# Nanobody substitutions against a Bacillaceae transposase

Target, a transposase from Bacillaceae: MTPFGAKTQTAKLAAKQMLKNIQRIGRVAWDRTVRQYVDKLPISKSAKSTLKKYIAYQSLTEVLNVVIDFSGTITNALSKQFQKMGCPAWLADMAARALVTLLL

Starting nanobody, numbered sequentially: EVQLVESGGGLVQPGGSLRLSCTTSTSILSIKSVGWYRQAPGKQRELVASIFNNIITNYADSMKGRFTISRDNARNTVFLEMNNLTTEDTAVYYCNAVLISRGFTDYDYWGQGTQVTVSS

Here is the predicted structure of the unmutated complex.
């Protein structure tokens, strides 16, 4: 259970904490976890591949450094940034929820 | 305040196995990260294995698949199964817990350590 109901946390504080957490986890463990988690989702193979790309360590690090300056909740900030990068809204929302589950 | 109690250390011959246990004073599900570190004489404390958010396992590269971290949530216990031990695994092994407060402050808690000695 997360300490704060992380879905509603502000983007700035939550993004900073997510950055600390993925650094603690490390690139190799994070990317492996992403693969394992996404492969279990009830979505198409192409959607799985796309989702893994967007939330892989390097992409996520870049996204978090951008959303730190967004207003609103971390979930909405992440979804909006993924959509800005070309991710369909439904997949961007799924990516944001996955990140909250795994990192917060 | 989290109290951590390690057990299971001891003397073992090269090639042998040990299972370390760490019991936490609070629910392991409420702890953000639990793990094992070790410190050999004259060396810095190093990560052995950790479980983040009860989902994500990480192992130091030097463990080469010989060590396995696991948990028993009902008993608030974290385990380290160590196989094919060598003298280079001789160290004090420490249990670590990380809590993250409201407002996102990290608090680290450490056990007193349990000695593992690998000697023929």
């Amino acid at each position: 259970m997360t300490p704060f109901g992380a879905k509603t946390q502000t983007a700035k504080l939550a993004a900073k904490q997510m950055l600390k957490n993925i650094q603690r986890i490390g690139r190799v463990a994070w990317d492996r976890t992403v693969r394992q988690y996404v492969d279990k989702l009830p979505i198409s193979k192409s959607a799985k591949s796309t989702l893994k790309k967007y939330i892989a360590y390097q992409s996520l690090t870049e996204v978090l450094n951008v959303v730190i300056d967004f207003s609103g909740t971390i979930t909405n900030a992440l979804s909006k940034q993924f959509q800005k990068m070309g991710c369909p809204a439904w997949l961007a929302d799924m990516a944001a929820r996955a990140l909250v589950t795994l990192l917060l | 305040e989290v109290q951590l109690v390690e057990s299971g250390g001891g003397l073992v011959q090269p090639g042998g196995s040990l299972r370390l246990s760490c019991t936490t004073s609070t629910s392991i599900l409420s702890i953000k990260s639990v793990g094992w570190y070790r410190q050999a004489p004259g060396k810095q404390r190093e990560l052995v294995a950790s479980i983040f958010n009860n989902i994500i396992t990480n192992y130091a590269d030097s463990m080469k698949g010989r060590f396995t971290i696991s948990r028993d949530n009902a008993r608030n216990t974290v385990f380290l199964e160590m196989n094919n031990l060598t003298t280079e695994d001789t160290a004090v092994y420490y249990c670590n817990a990380v809590l993250i407060s409201r407002g996102f402050t990290d608090y680290d808690y450490w056990g007193q350590g349990t000695q593992v000695t690998v000697s023929s």

Every structure and every effect on binding described here is a computed prediction, not a measurement.

## Trial 1: Asn58Tyr + Phe104Tyr

Predicted affinity for Asn58Tyr + Phe104Tyr is severely compromised relative to the starting design, the initial incumbent. In the incumbent, Asn58 in CDR2 hydrogen-bonds to the backbone of target Ile25, and Phe104 in CDR3 rests on target Gln9, Leu13, Ala14, Gln17 and Leu104. The variant has no reliable pose, so the cause is unclear.

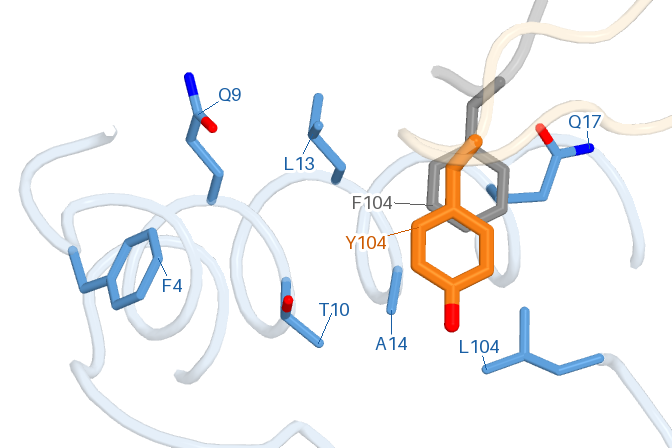
Phe104Tyr near target Leu13, Ala14 and Gln17, with the old side chain gray, the new one orange and target residues blue. The close-ups each come from a single predicted structure, whose polar contacts are dashed; some don't hold up in repeat predictions, and the text doesn't count them.

## Trial 2: Thr57Asn + Phe104Tyr

Thr57Asn + Phe104Tyr leaves the binder's modelled hold looser than the incumbent's. Binder position 57 keeps its backbone hydrogen bond to target Arg32, but Tyr104 loses contact with target Gln9 and Leu104. The reduced packing may explain the decline.

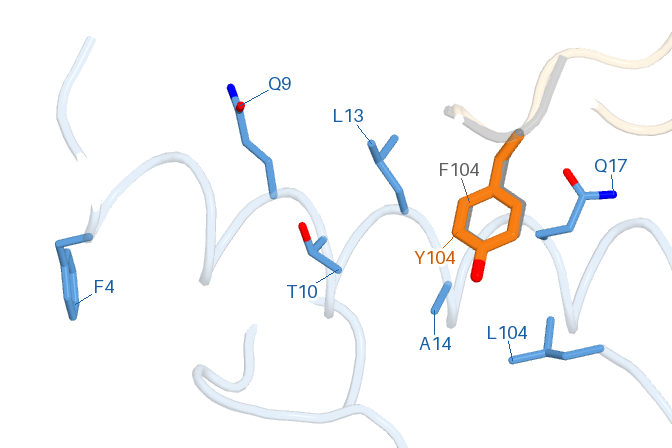
Phe104Tyr beside target Gln9, Leu13, Gln17 and Leu104.

## Trial 3: Phe104Tyr + Asp106Glu

Phe104Tyr + Asp106Glu is predicted to bind better and becomes the incumbent. This time Tyr104 retains target Leu104. In CDR3, Glu106 keeps the aspartate's hydrogen bond to target Gln17 and salt bridge to Arg24, though not the bridge to Lys20, and binder Val98 leaves Arg24. Glutamate's longer reach may suit this basic patch, but the contacts show no obvious gain.

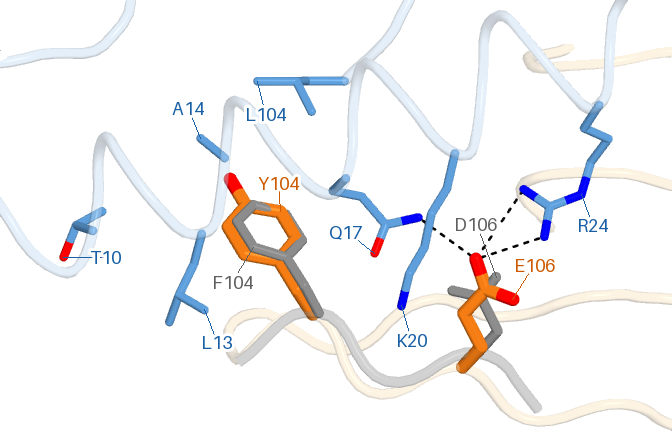
Phe104Tyr + Asp106Glu with target Leu13, Gln17, Lys20 and Arg24.

## Trial 4: Thr57Asn + Asn58Tyr

The computed consequence of Thr57Asn + Asn58Tyr is strengthened binding, and both are carried forward. Asn57 keeps the backbone bond to target Arg32, though a side-chain bond made by the incumbent's threonine disappears. Tyr58 trades the hydrogen bond to target Ile25 and contact with Ala29 for packing against Arg24 and Ile25. Both substitutions appeared earlier in losing pairs, so their value seems to depend on the surrounding sequence.

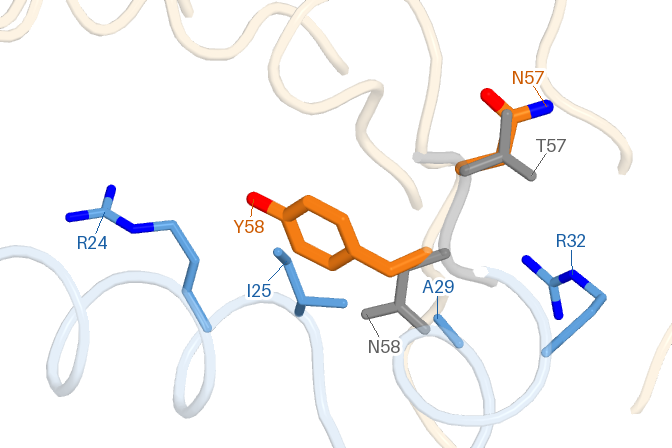
Thr57Asn + Asn58Tyr with target Arg24, Ile25, Ala29 and Arg32.

## Trial 5: Ile31Phe

Predicted affinity for Ile31Phe is essentially unaltered, and the incumbent stays. Neither side chain at this CDR1 position touches the target consistently, which probably explains the indifference.

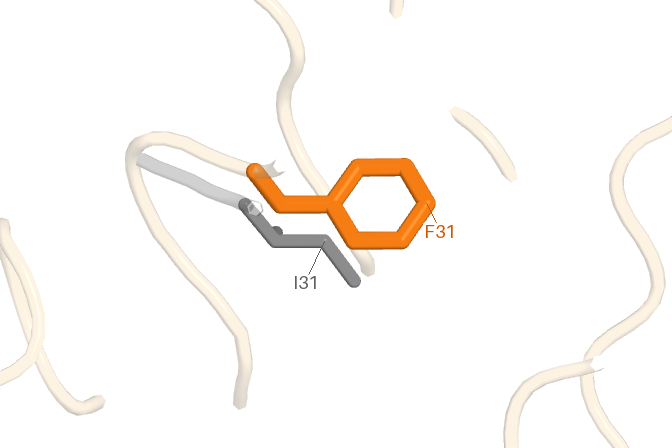
Ile31Phe, with no target residue near enough to draw.

## Trial 6: Ser33Ile

Ser33Ile tightens the modelled hold and joins the incumbent. The CDR1 serine makes no lasting contact, whereas isoleucine lies against target Arg24, a contact that binder Phe52 gives up. Arginine has a hydrocarbon stem beneath its charged tip, and the branched side chain plausibly covers it well.

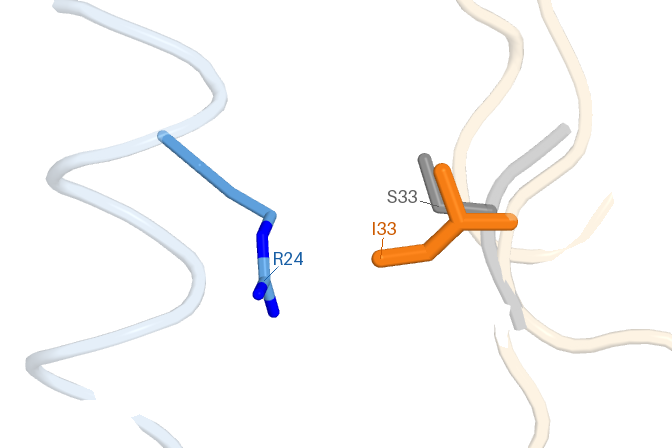
Ser33Ile beside target Arg24.

## Trial 7: Asn53Trp

Asn53Trp is predicted to bind far worse than the incumbent. Asn53 in CDR2 hydrogen-bonds to the backbone of target Thr101 and Leu102. The variant yields no dependable pose, probably because a bulky indole cannot reproduce the small amide's bonding.

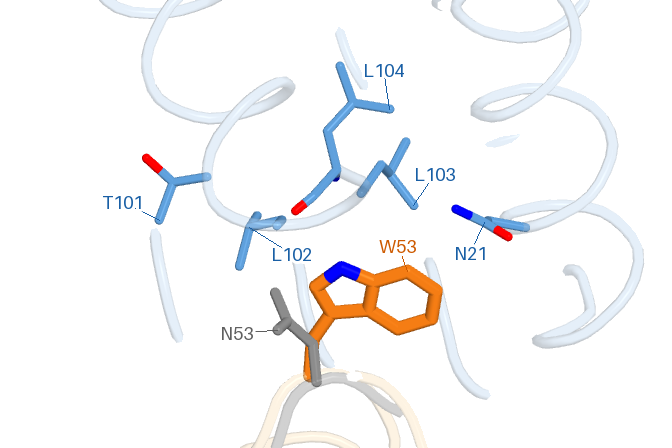
Asn53Trp near target Thr101, Leu102 and Leu103.

## Trial 8: Ile33Leu + Ile100Leu

The expected consequence of Ile33Leu + Ile100Leu is greatly weakened binding. Binder Leu33 still meets target Arg24, and Leu100 in CDR3 still meets Gln17, but binder Asn53 loses its bond to target Leu102. Altered branching may nudge the loops, although the contacts explain little of so large a drop.

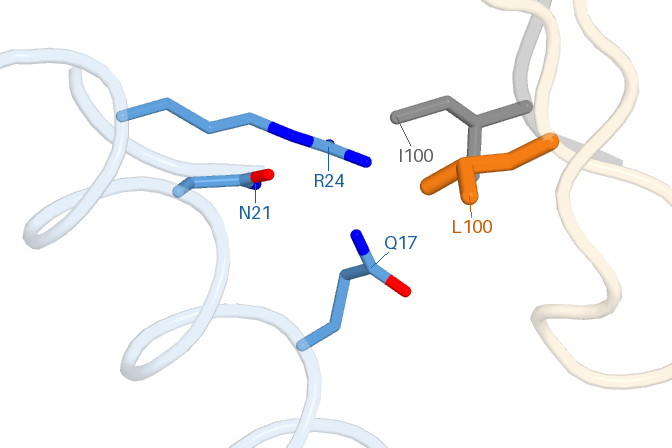
Ile100Leu with target Gln17, Asn21 and Arg24.

## Trial 9: Tyr58Asp + Glu106Tyr

Predicted affinity for Tyr58Asp + Glu106Tyr falls sharply, and no trustworthy pose emerges. The pair removes the ring lying on target Arg24 and Ile25 and the carboxylate that, in the current incumbent, pairs with both Lys20 and Arg24. Either loss could be responsible.

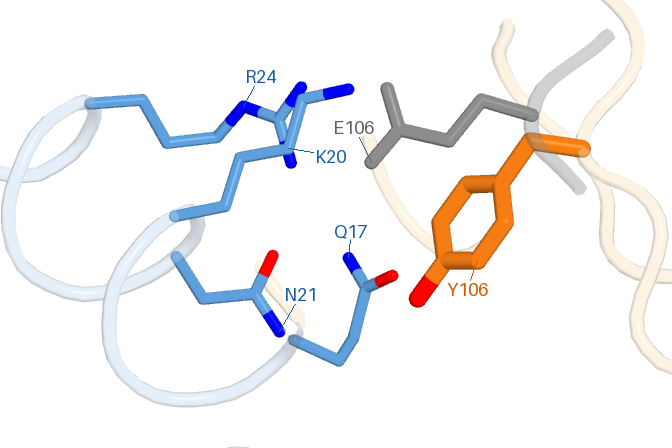
Glu106Tyr laid onto the incumbent's pose, near target Gln17, Lys20 and Arg24.

## Trial 10: Asn53Leu + Arg102Ser

Asn53Leu + Arg102Ser leaves the modelled hold much looser. Leu53 touches target Leu102, but its hydrocarbon side chain cannot hydrogen-bond to the backbone there. Binder Phe52 regains target Arg24. Binder position 102, in CDR3, has no stable contact before or after, making the missing amide the likelier cause.

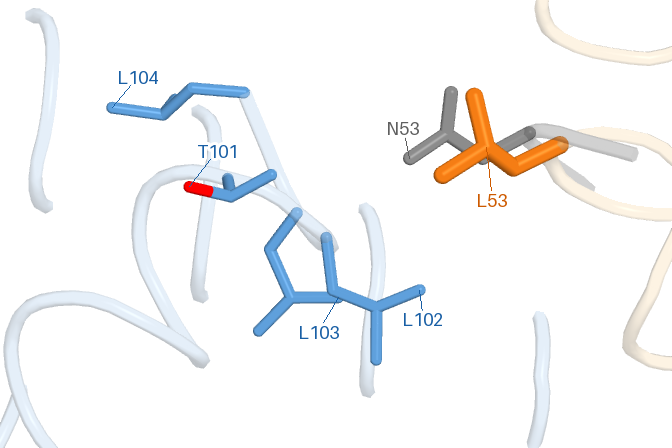
Asn53Leu beside target Thr101 and Leu102.

## Trial 11: Ile33Gln + Ile56Phe

Ile33Gln + Ile56Phe is computed to bind far worse. Binder Gln33 only grazes target Arg24. In CDR2, Phe56 keeps the isoleucine's contacts with target Ile25, Trp30 and Thr33 and adds Leu102. However, binder Tyr58 loses its packing and Glu106 its bridge to target Lys20, suggesting that a local gain comes with wider disruption.

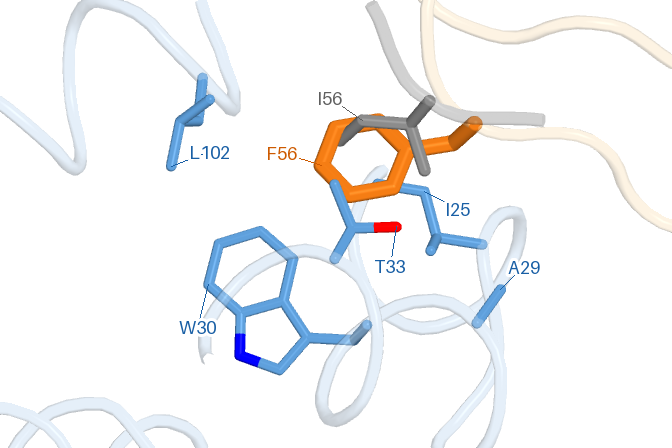
Ile56Phe among target Ile25, Trp30, Thr33 and Leu102.

## Trial 12: Asn53Gly + Ile56Leu

The predicted consequence of Asn53Gly + Ile56Leu is much weaker binding. Leu56 preserves the isoleucine's contacts, but Gly53 has no side chain to reach the target backbone. The binder shifts, and its Asn57 loses the bond to target Arg32. This fits an anchoring role for Asn53, though the leucine may contribute.

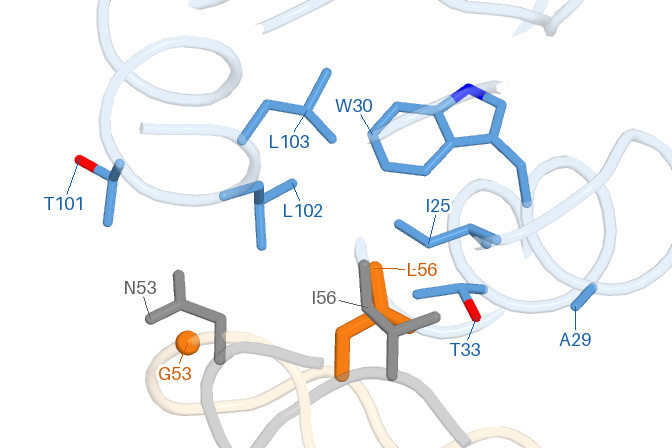
Asn53Gly + Ile56Leu with target Ile25, Trp30, Thr101 and Leu102.

## Trial 13: Phe52Asn + Tyr104Glu

Predicted affinity for Phe52Asn + Tyr104Glu is heavily compromised, with no credible pose. In the incumbent, Phe52 in CDR2 covers target Asn21, Ile25 and Leu103, while Tyr104 covers Leu13, Ala14, Gln17 and Leu104. Smaller polar side chains probably serve these largely nonpolar patches poorly.

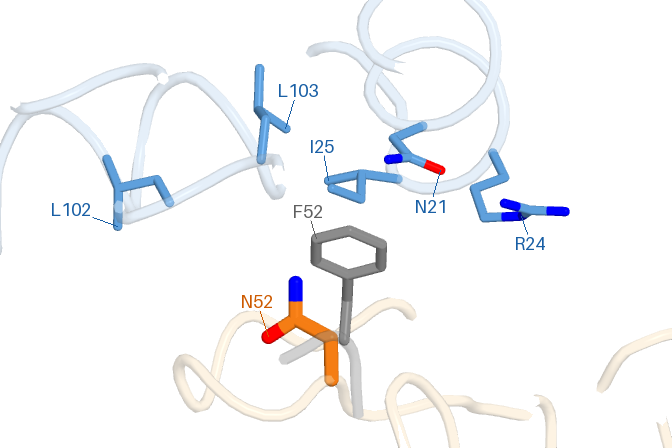
Phe52Asn laid onto the incumbent's pose, near target Asn21, Ile25 and Leu103.

## Trial 14: Ile33Leu + Phe52Tyr

Ile33Leu + Phe52Tyr greatly loosens the expected hold, and the model cannot place the binder with confidence. A hydroxyl may be hard to accommodate near target Ile25 and Leu103. However, binder Leu33 also features in the large loss of trial 8, so tyrosine cannot be singled out.

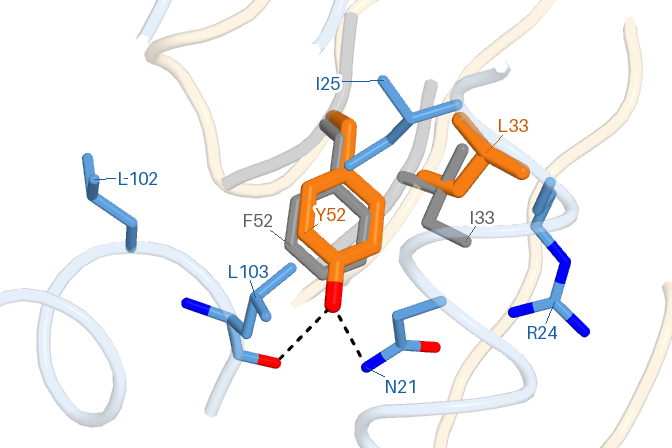
Ile33Leu + Phe52Tyr with target Asn21, Arg24, Ile25 and Leu103.

## Trial 15: Asn57Asp + Tyr58Ser

Asn57Asp + Tyr58Ser is predicted to bind worse than the incumbent. Asp57 retains the backbone bond to target Arg32 without forming a salt bridge. Ser58 hydrogen-bonds to the backbone of target Ile25, and binder Ile56 picks up Ala29, but these additions apparently do not replace the tyrosine's packing on Arg24 and Ile25.

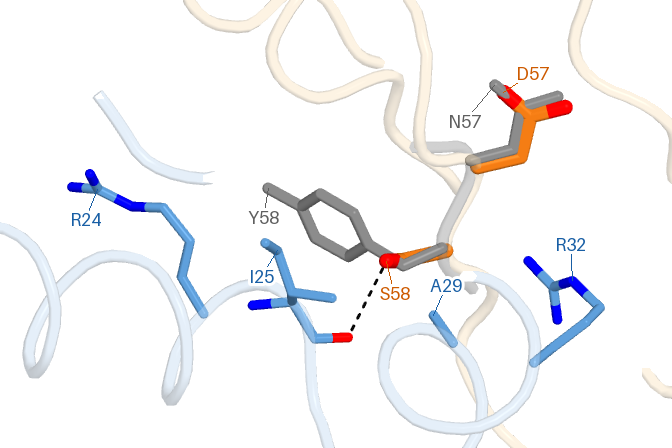
Asn57Asp + Tyr58Ser with target Arg24, Ile25 and Arg32.

## Trial 16: Phe52Gln + Tyr104Arg

The computed consequence of Phe52Gln + Tyr104Arg is severely weakened binding, without a reliable pose. As in trial 13, both rings are removed together. Long, flexible polar side chains seem unable to replace their flat packing surfaces, though the separate costs remain unknown.

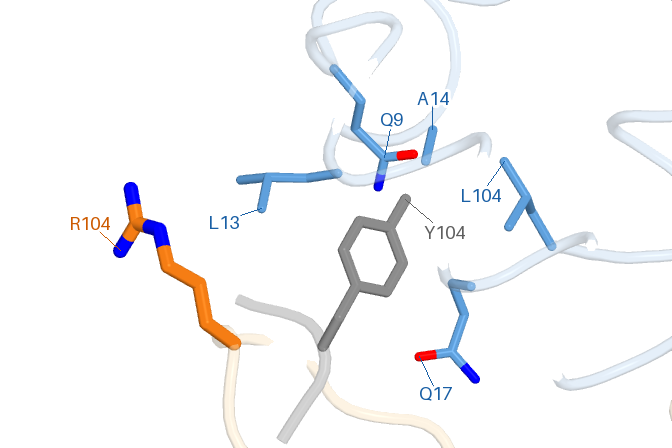
Tyr104Arg laid onto the incumbent's pose, near target Leu13, Gln17 and Leu104.

## Trial 17: Ile33Thr + Ile100Val

Predicted affinity for Ile33Thr + Ile100Val is reduced. Binder Thr33 no longer holds contact with target Arg24, nor Val100 with Gln17. Both keep isoleucine's branching but are shorter, which suggests that reach matters.

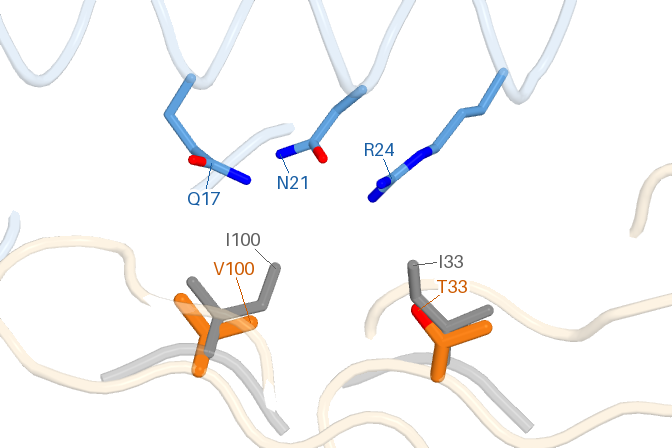
Ile33Thr + Ile100Val with target Gln17, Asn21 and Arg24.

## Trial 18: Ile56Asp + Arg102Lys

Ile56Asp + Arg102Lys leaves the modelled hold far looser, and no convincing pose is found. The lysine conserves charge at a binder position with no persistent contact. The likelier cause is Asp56, since burying a carboxylate against target Ile25 and Trp30 would be costly.

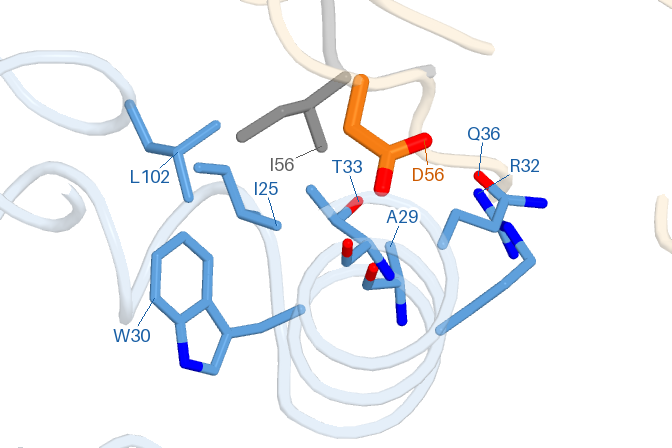
Ile56Asp laid onto the incumbent's pose, near target Ile25, Trp30 and Thr33.

## The final design

The best design is the incumbent from trial 6, carrying Ser33Ile + Thr57Asn + Asn58Tyr + Phe104Tyr + Asp106Glu. It is predicted to bind far better than the start, with a confidently modelled interface.

Final nanobody: EVQLVESGGGLVQPGGSLRLSCTTSTSILSIKIVGWYRQAPGKQRELVASIFNNIINYYADSMKGRFTISRDNARNTVFLEMNNLTTEDTAVYYCNAVLISRGYTEYDYWGQGTQVTVSS

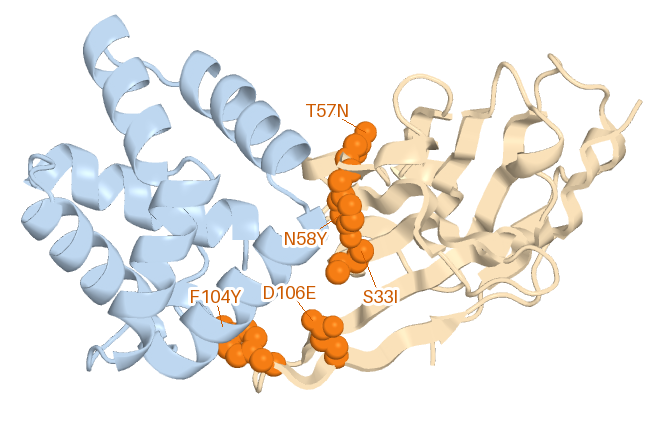
The final complex, with the target pale blue, the binder pale orange and the substituted side chains as orange spheres.

## What this target wants

The predictions favor nonpolar cover for the target's helical surface: binder Phe52 on Asn21, Ile25 and Leu103, binder Ile56 on Ile25, Trp30 and Thr33, and an aromatic ring at binder position 104 over Leu13, Ala14 and Gln17. Binder Ile100 supplies the reach to target Gln17.

Around target Arg24, they favor both packing and charge pairing. Binder Ile33 and Tyr58 lie against it, while an acid at 106, best as glutamate in the combinations tried, engages it along with Lys20 and Gln17. Only Ile33 is shown to help on its own.

Polar anchors complete the modelled interface. Binder Asn53 bonds to the backbone of target Thr101 and Leu102, the unvaried binder Lys32 to that of target Leu104, and the backbone of binder residue 57 to target Arg32.

The predictions argue against replacing Asn53 and, on the evidence of paired substitutions, against polar residues at binder positions 52, 56 and 104 in place of their nonpolar packing surfaces, shorter side chains at 33 and 100, and loss of the acid at 106. Even exchanging isoleucine for leucine deserves caution.